# Side-chain substitutions in a minibinder against a QdtA cupin protein

The target is a sugar 3,4-ketoisomerase QdtA cupin domain-containing protein from Flavobacteriaceae.

Target sequence: MASLVHIPGAVFEDERGLLTFFNTFDMSAVKRLYQIAPANTQIIRAWQGHQIEQKWFYCIQGSFLIQTVAIDDFDAPSPKAEIQKHQLSEKEPKVMHLPGGHASGIQATAPNSVLLVFSDVTLDESKADDYRFQVNYWKTEWMVSSQ

Starting binder sequence: NDEDGIIEVDMEGFSLVDLQATIALLIAMNVQQMREFMRQLAEIKDPKKRRKFMREQSKKLLGEAAAEQFEREMDEWEAQQ

In silico complex, binder last:
Amino acid sequence: MASLVHIPGAVFEDERGLLTFFNTFDMSAVKRLYQIAPANTQIIRAWQGHQIEQKWFYCIQGSFLIQTVAIDDFDAPSPKAEIQKHQLSEKEPKVMHLPGGHASGIQATAPNSVLLVFSDVTLDESKADDYRFQVNYWKTEWMVSSQ
Amino acid sequence: NDEDGIIEVDMEGFSLVDLQATIALLIAMNVQQMREFMRQLAEIKDPKKRRKFMREQSKKLLGEAAAEQFEREMDEWEAQQ
Repeated sequence: MASLVHIPGAVFEDERGLLTFFNTFDMSAVKRLYQIAPANTQIIRAWQGHQIEQKWFYCIQGSFLIQTVAIDDFDAPSPKAEIQKHQLSEKEPKVMHLPGGHASGIQATAPNSVLLVFSDVTLDESKADDYRFQVNYWKTEWMVSSQ
Repeated sequence: NDEDGIIEVDMEGFSLVDLQATIALLIAMNVQQMREFMRQLAEIKDPKKRRKFMREQSKKLLGEAAAEQFEREMDEWEAQQ
């Protein structure tokens, strides 16, 4: 069962100027930010999982297909686990919260796409909690293009 | 890690105002500007130098007057936390 939360974001302007963007995103938990700018839409980055690390995904330019799997056993995940698919795009700003205990895969679905990823652990802590699975471990379809 | 165009910034020790300012400035940038900003930000460990960097980046991006207003708004936001 996916427990992902999409945090809607908006840019508001008021008499004080720039408005708060992610009203329910608790940024006080953030310890790391990284940027993924895939070279093309054929690149699939799957699968990376964490037992503890939480992540927040924000598509700042273009669009992404993000697929997630809740992990029952990180040493031997069920290959028949349910896959959830999420679209993020610059045209509908939102933050996707991925709690611990999940794996994720990422594909840009438009050229020149940029994804921001916020994390609640340092890089060293993340490396100690890093689980990788082959792209075909869970059967799923990614964006097919005429490329 | 610059494989696949990934740039990492360690944000441990960032104040909430620094986090907010980072996001606000990134939103106003194009892809090339974002990459250069992230690379430079990743190299700054000292909080005072980081704030100076943020101020200079806002001036480049927004112009002097708008950057000064942006800084005042961030200071006011921080005071309300």

All structures and binding effects described here come from a computer model and its scoring of the interface, not from measurement.

## Helix 1 and the later helices

The first candidate carries L19K in binder helix 1, where leucine rests against target M27 and V30. It is predicted to bind much more tightly than the start and becomes the incumbent, the design on which further substitutions are made. The binder shifts, and K19 keeps the M27 contact while hydrogen-bonding to the backbone of target S28 and V30. Lysine probably suits this loop because its hydrocarbon stem can pack while its amino group reaches backbone carbonyls.

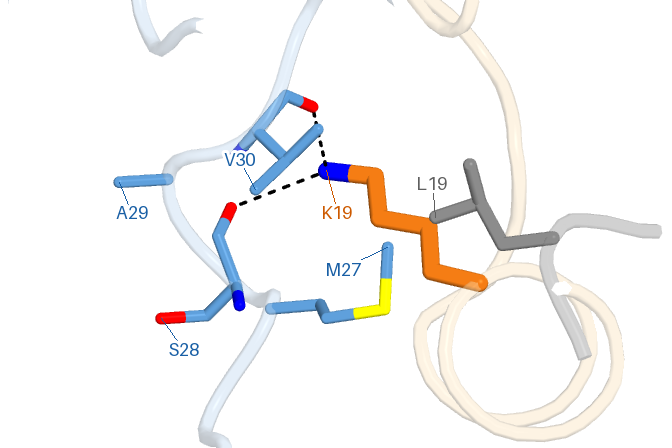
L19K beside target M27, S28, A29 and V30, with the old side chain gray, the new one orange and target residues blue. Here and below, any dashes link polar atoms that lie close in one sampled model; the text follows the consensus of the predictions, so the two can differ.

The next candidate combines K19L with F70A, replacing that lysine and a helix 4 phenylalanine that contacts target F21. The modelled interaction gets far weaker, and the incumbent stays. The binder can no longer be placed reliably, so there are no new contacts to interpret. Losing the lysine's hydrogen bonds and losing the aromatic ring may both contribute.

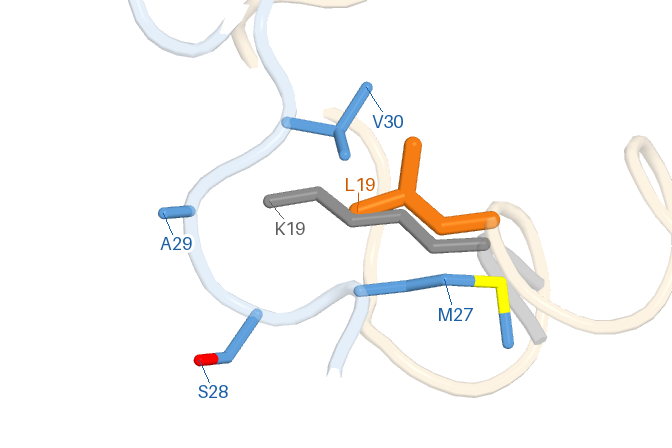
K19L beside target M27, S28, A29 and V30.

L61F and E73R come together. Binder L61, in helix 3, has no consistent target partner, while E73, in helix 4, only grazes target F12 and F21. The pair is predicted to boost binding and is carried forward. Neither new side chain steadily touches the target, so direct contacts do not explain the gain. The binder does resettle, bringing its I6 against target I36 and its E8 against target L123.

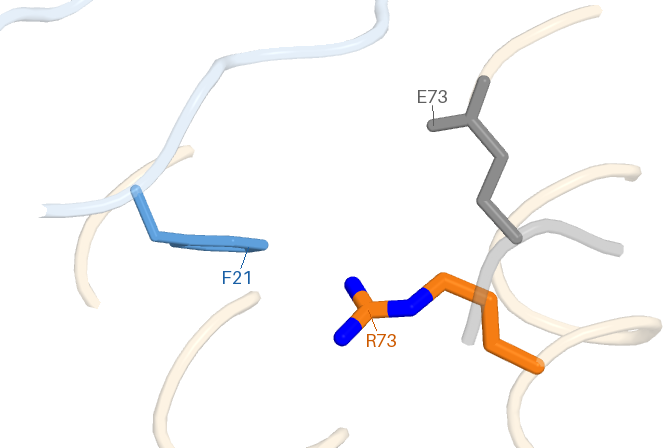
E73R near target F21, with the old binder laid onto the new pose.

I23L alters a helix 1 residue that lies against target F22, M27 and F118. Predicted binding is essentially unchanged, and the incumbent keeps isoleucine. Leucine still meets M27 and F118 but trades F22 for target F21 and F25, suggesting that this hydrophobic patch accepts either branching pattern.

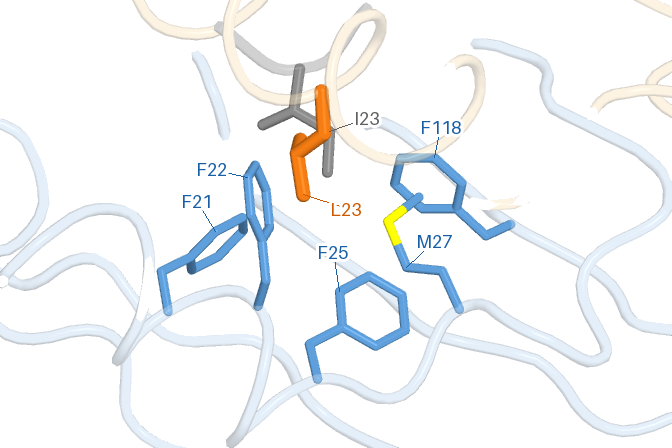
I23L among target F21, F22, F25, M27 and F118.

## The paired strand and its flanking loops

I6E and M11L change the binder's strand and the loop after it. Binder I6 contacts target Y34 and I36, and M11 lies across target K31, R32 and L33. This candidate is inferior by the score and is dropped. E6 merely brushes target Q35, while L11 keeps a backbone hydrogen bond to K31 but loses R32. Reduced nonpolar packing at either position could be responsible.

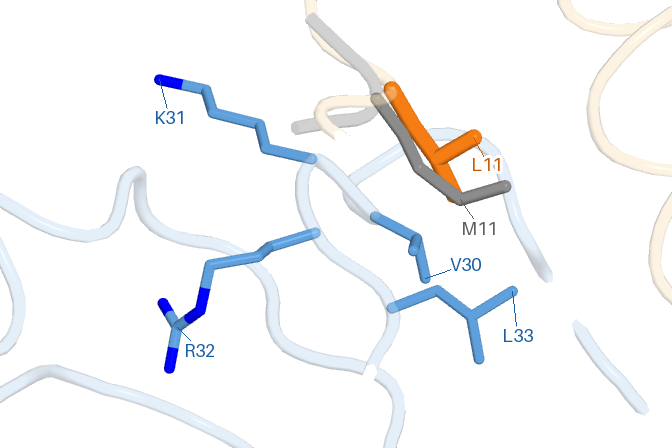
M11L beside target V30, K31, R32 and L33.

G5E replaces a loop glycine lightly touching target Q35 and A37, and comes with E36K in helix 2, which has no regular target contact. Together they are predicted to diminish binding, so neither is kept. E5 makes backbone hydrogen bonds to both of those target residues, but binder I6 loses target I36. The added bonds may not repay the disturbed packing, although the charge reversal at binder position 36 could also matter.

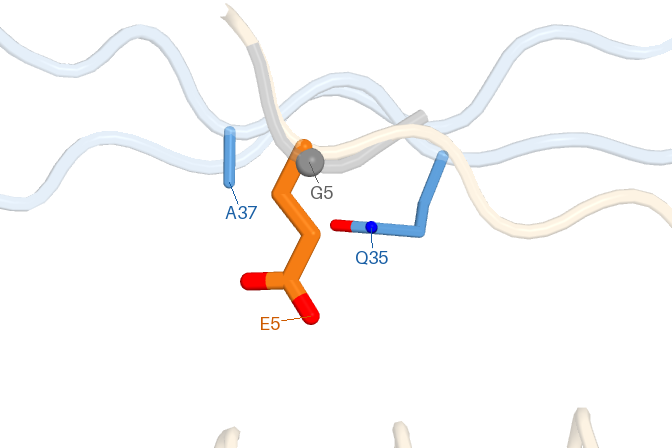
G5E beside target Q35 and A37.

E12V removes a loop glutamate that holds target K31 through a backbone hydrogen bond and a salt bridge. The modelled interaction is about as strong as before, and the incumbent stands. Valine simply leans against K31. Salt bridges exposed to water often contribute little, which may be why a nonpolar contact can stand in here.

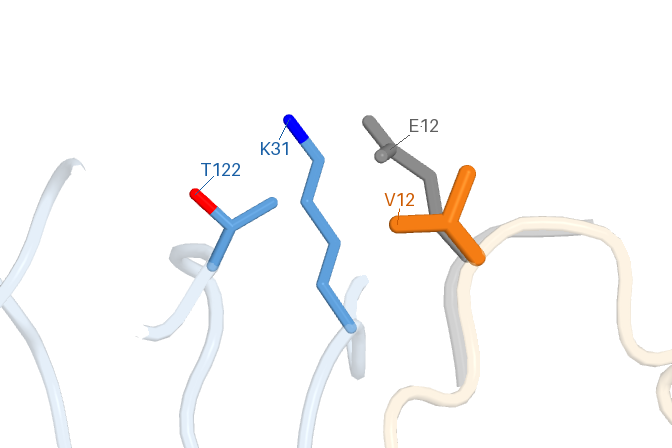
E12V near target K31 and T122.

## The helical face and the adjoining loop

In helix 1, Q20K changes a glutamine at the fringe of target F21 and M27. The candidate is level with the incumbent by the score and is not adopted. Lysine only skims M27, so neither side chain appears to bear much load.

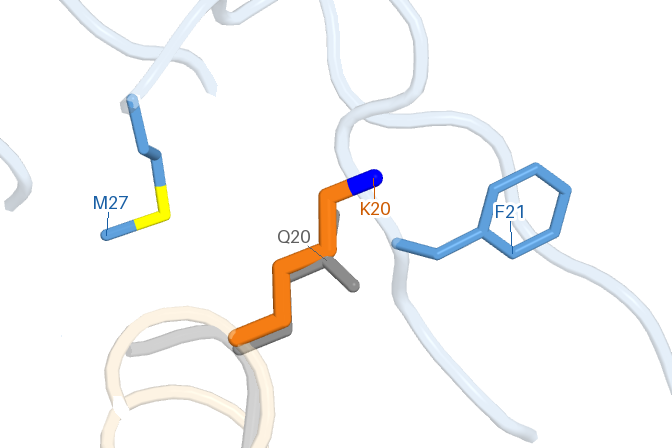
Q20K near target F21 and M27.

M11F is paired with I23L, changing the residues that cover target K31 to L33 and target F22, M27 and F118, respectively. Predicted affinity hardly moves, and the incumbent remains. F11 keeps methionine's partners and adds target V30, while L23 meets target F25, M27, Y58 and F118. Binder E12 loses its bonds to K31. Position 11 apparently has room for a ring that preserves the broad nonpolar contact.

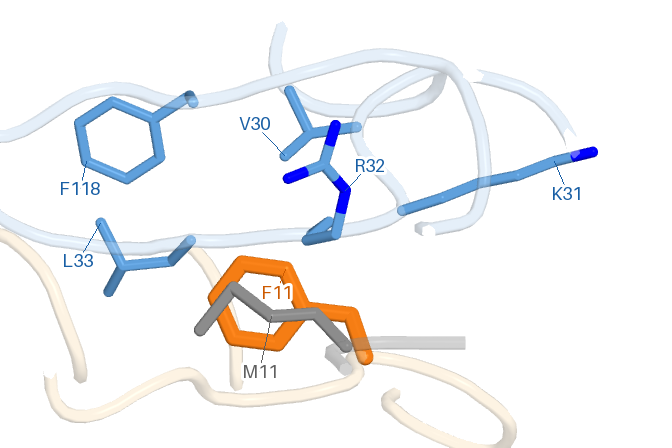
M11F beside target V30, K31, R32 and L33.

Another candidate joins M11L, at the methionine spanning target K31 to L33, with Q69E, at a helix 4 glutamine touching target L18. It is predicted to bind far more weakly and is discarded. Binder L11 again loses target R32, and E69 now lies against target F12 and L19. Both leucine's shorter reach and a charge placed beside hydrophobic residues are plausible costs, but this pair cannot separate them.

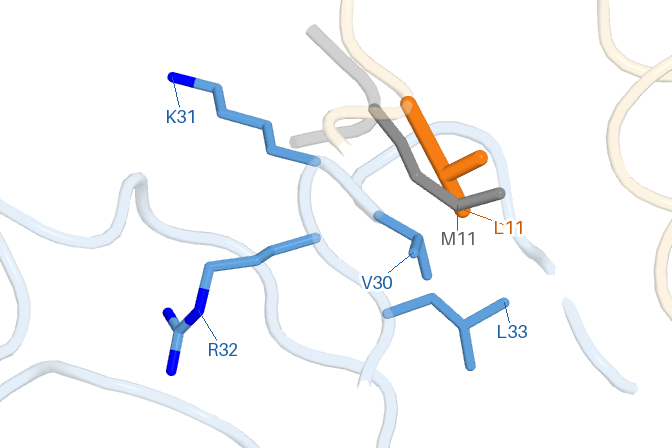
M11L with target V30, K31, R32 and L33.

I23L next accompanies V31R. Binder I23 sits against target F22, M27 and F118, and V31, in helix 2, touches target V114. The modelled interaction gets stronger, and both substitutions enter the incumbent. L23 contacts target F25, M27 and Y58, while R31 keeps V114 and extends to target N112. Because I23L alone made no appreciable difference, the gain probably depends on position 31, where a side chain longer than valine may fit the surface better.

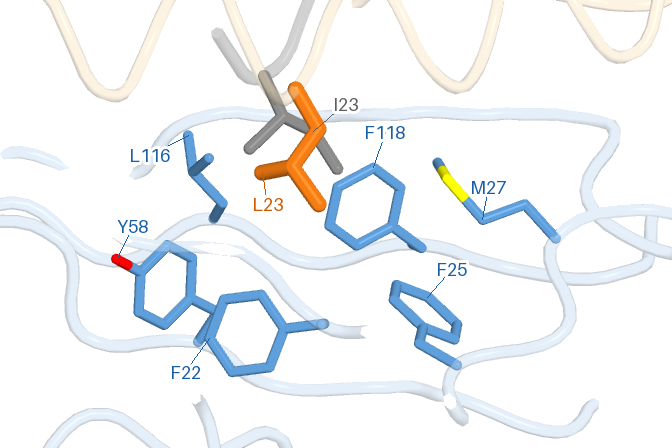
I23L among target F22, F25, M27, Y58, L116 and F118.

## The strand region and helix 2

E8D shortens a strand glutamate that forms a salt bridge with target R32 and lies along R32, Y34 and L123. There is little change in predicted binding, and glutamate is retained. Aspartate keeps the salt bridge and the R32 packing but leaves the other two residues, and binder I7 loses its backbone bond to target Q35. Charge may matter more than length here.

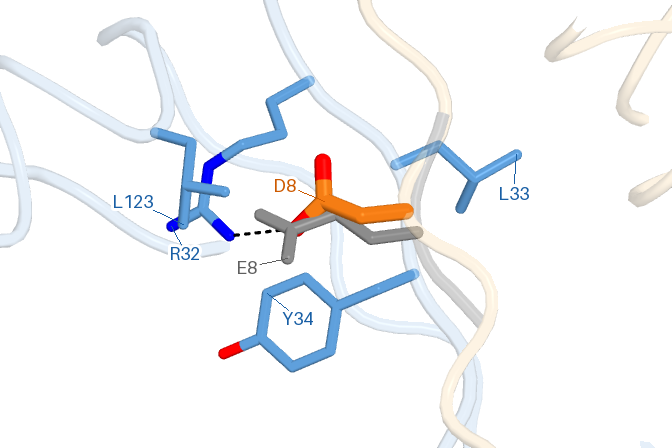
E8D beside target R32, L33, Y34 and L123.

M11D puts a short acid in place of the methionine covering target K31, R32 and L33. This is predicted to diminish binding sharply, so methionine stays. Aspartate holds only K31, and binder E12 loses its backbone bond to that residue. New backbone bonds near the binder's N-terminus do not compensate. The likely costs are lost nonpolar packing and a carboxylate partly stripped of water.

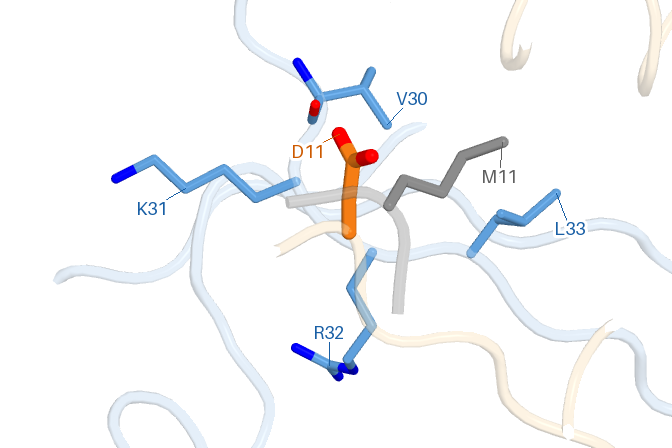
M11D beside target V30, K31, R32 and L33.

I6N and M34K replace the strand isoleucine against target Y34 and I36 and a helix 2 methionine against target I60. The modelled interaction weakens, and the pair is set aside. Binder K34 still reaches I60, but N6 makes only glancing contacts, and the backbone bond from binder I7 to target Q35 disappears. A loosened strand would fit the I6E candidate too, although neither isolates position 6.

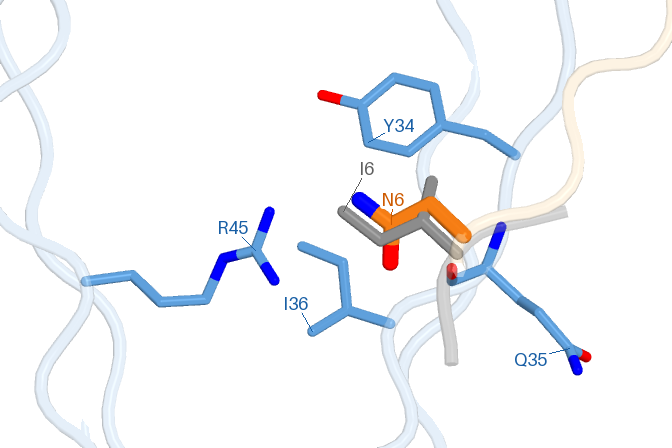
I6N near target Y34, Q35, I36 and R45.

R31Q exchanges the binder arginine touching target N112 and V114 for a neutral amide. By the score the two designs are comparable, and arginine remains. Glutamine keeps V114 and hydrogen-bonds to target Q61, which suggests that neither the positive charge nor the N112 contact is essential.

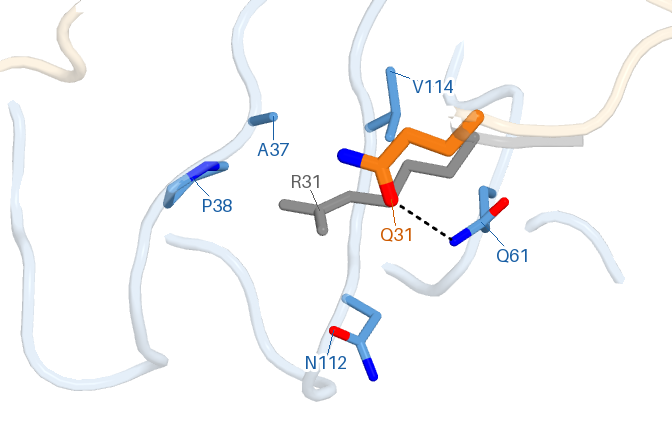
R31Q among target A37, P38, Q61, N112 and V114.

E8V and A66D alter the glutamate engaging target R32, Y34 and L123 and a helix 4 alanine just within reach of target R16. The candidate is predicted to bind more weakly and is not kept. Valine touches R32 without a salt bridge, binder I7 loses its backbone bond to target Q35, and D66 sits near target D14. Lost attraction, new repulsion between the acids, or both could explain the result.

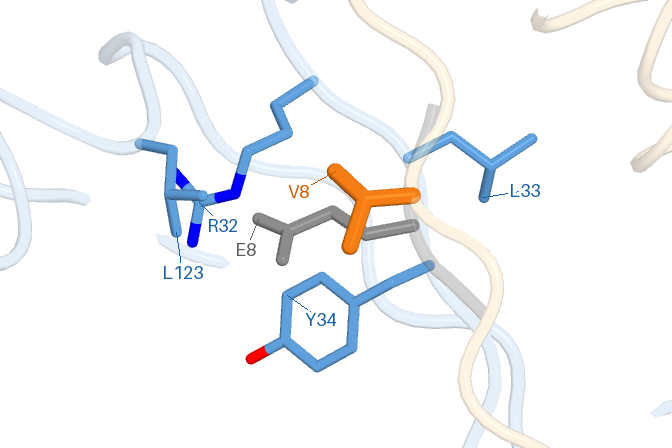
E8V beside target R32, L33, Y34 and L123.

M11K swaps the methionine over target K31, R32 and L33 for a similarly flexible chain with a charged tip. The result is far inferior by the score, leaving the incumbent in place. Lysine scarcely meets K31, and binder E12 loses its backbone bond there. Nearby positive charges may repel it, but since aspartate also fares badly, a need for nonpolar bulk is the simpler inference.

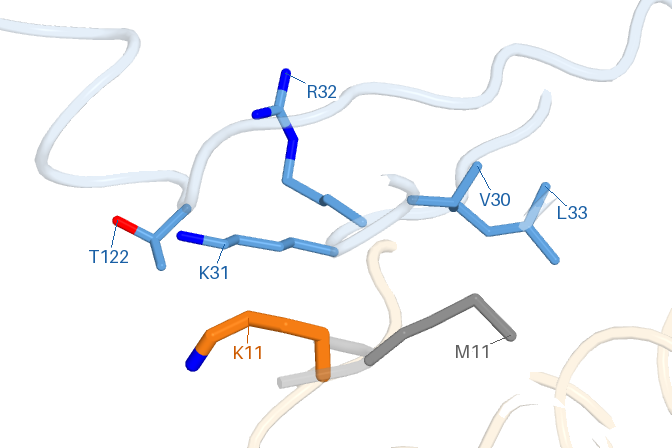
M11K near target V30, K31, R32, L33 and T122.

R31M and L62F change the arginine on target N112 and V114 and a helix 3 leucine that grazes target R16. Predicted binding stays about the same, and neither is adopted. Binder M31 keeps V114, while F62 finds no lasting partner. As with glutamine, a fairly long side chain reaching V114 seems sufficient.

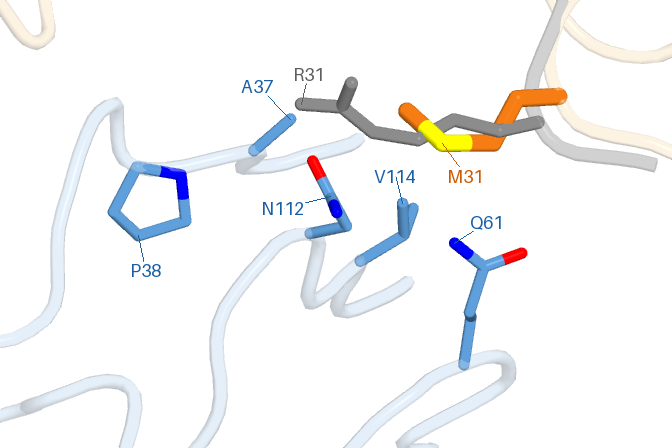
R31M among target A37, P38, Q61, N112 and V114.

## The whole interface

The best design overall carries L19K, I23L, V31R, L61F and E73R. It is predicted to bind far more tightly than the start, and its interface is modelled with confidence.

Final binder sequence: NDEDGIIEVDMEGFSLVDKQATLALLIAMNRQQMREFMRQLAEIKDPKKRRKFMREQSKKFLGEAAAEQFERRMDEWEAQQ

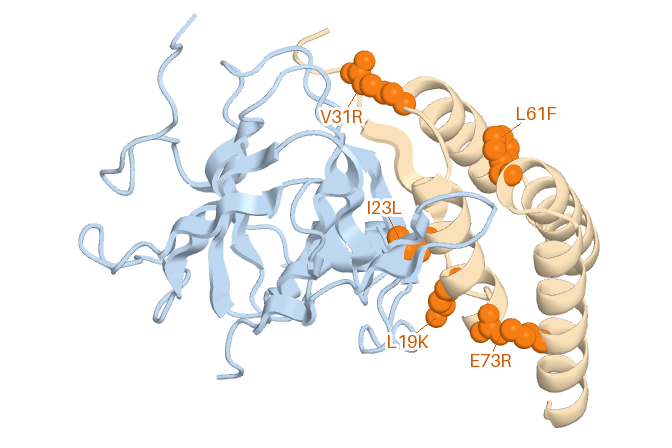
The final complex, with the target pale blue, the binder pale orange and side chains that differ from the start as orange spheres.

The predictions favor a binder that pairs its strand with the backbone of target L33 and Q35 and lays helices over the neighboring hydrophobic surface. The clearest preferences are lysine at binder position 19, bonding to the backbone of the target's M27 to V30 loop, and methionine or phenylalanine at position 11, covering target K31 to L33. Binder position 23 accepts isoleucine or leucine, and position 31 suits a longer side chain against target V114, whether arginine, glutamine or methionine. Binder positions 12 and 20 tolerate the changes tried, while F61 and R73 help as a pair for no evident reason.

Less certainly, because the evidence comes largely from paired substitutions, the predictions favor a hydrophobic residue at binder position 6, an acid at 8 facing target R32, and phenylalanine at 70. They argue most firmly against a charge of either sign at binder position 11, and more tentatively against leucine there, polar residues at 6, and acids at 66 or 69.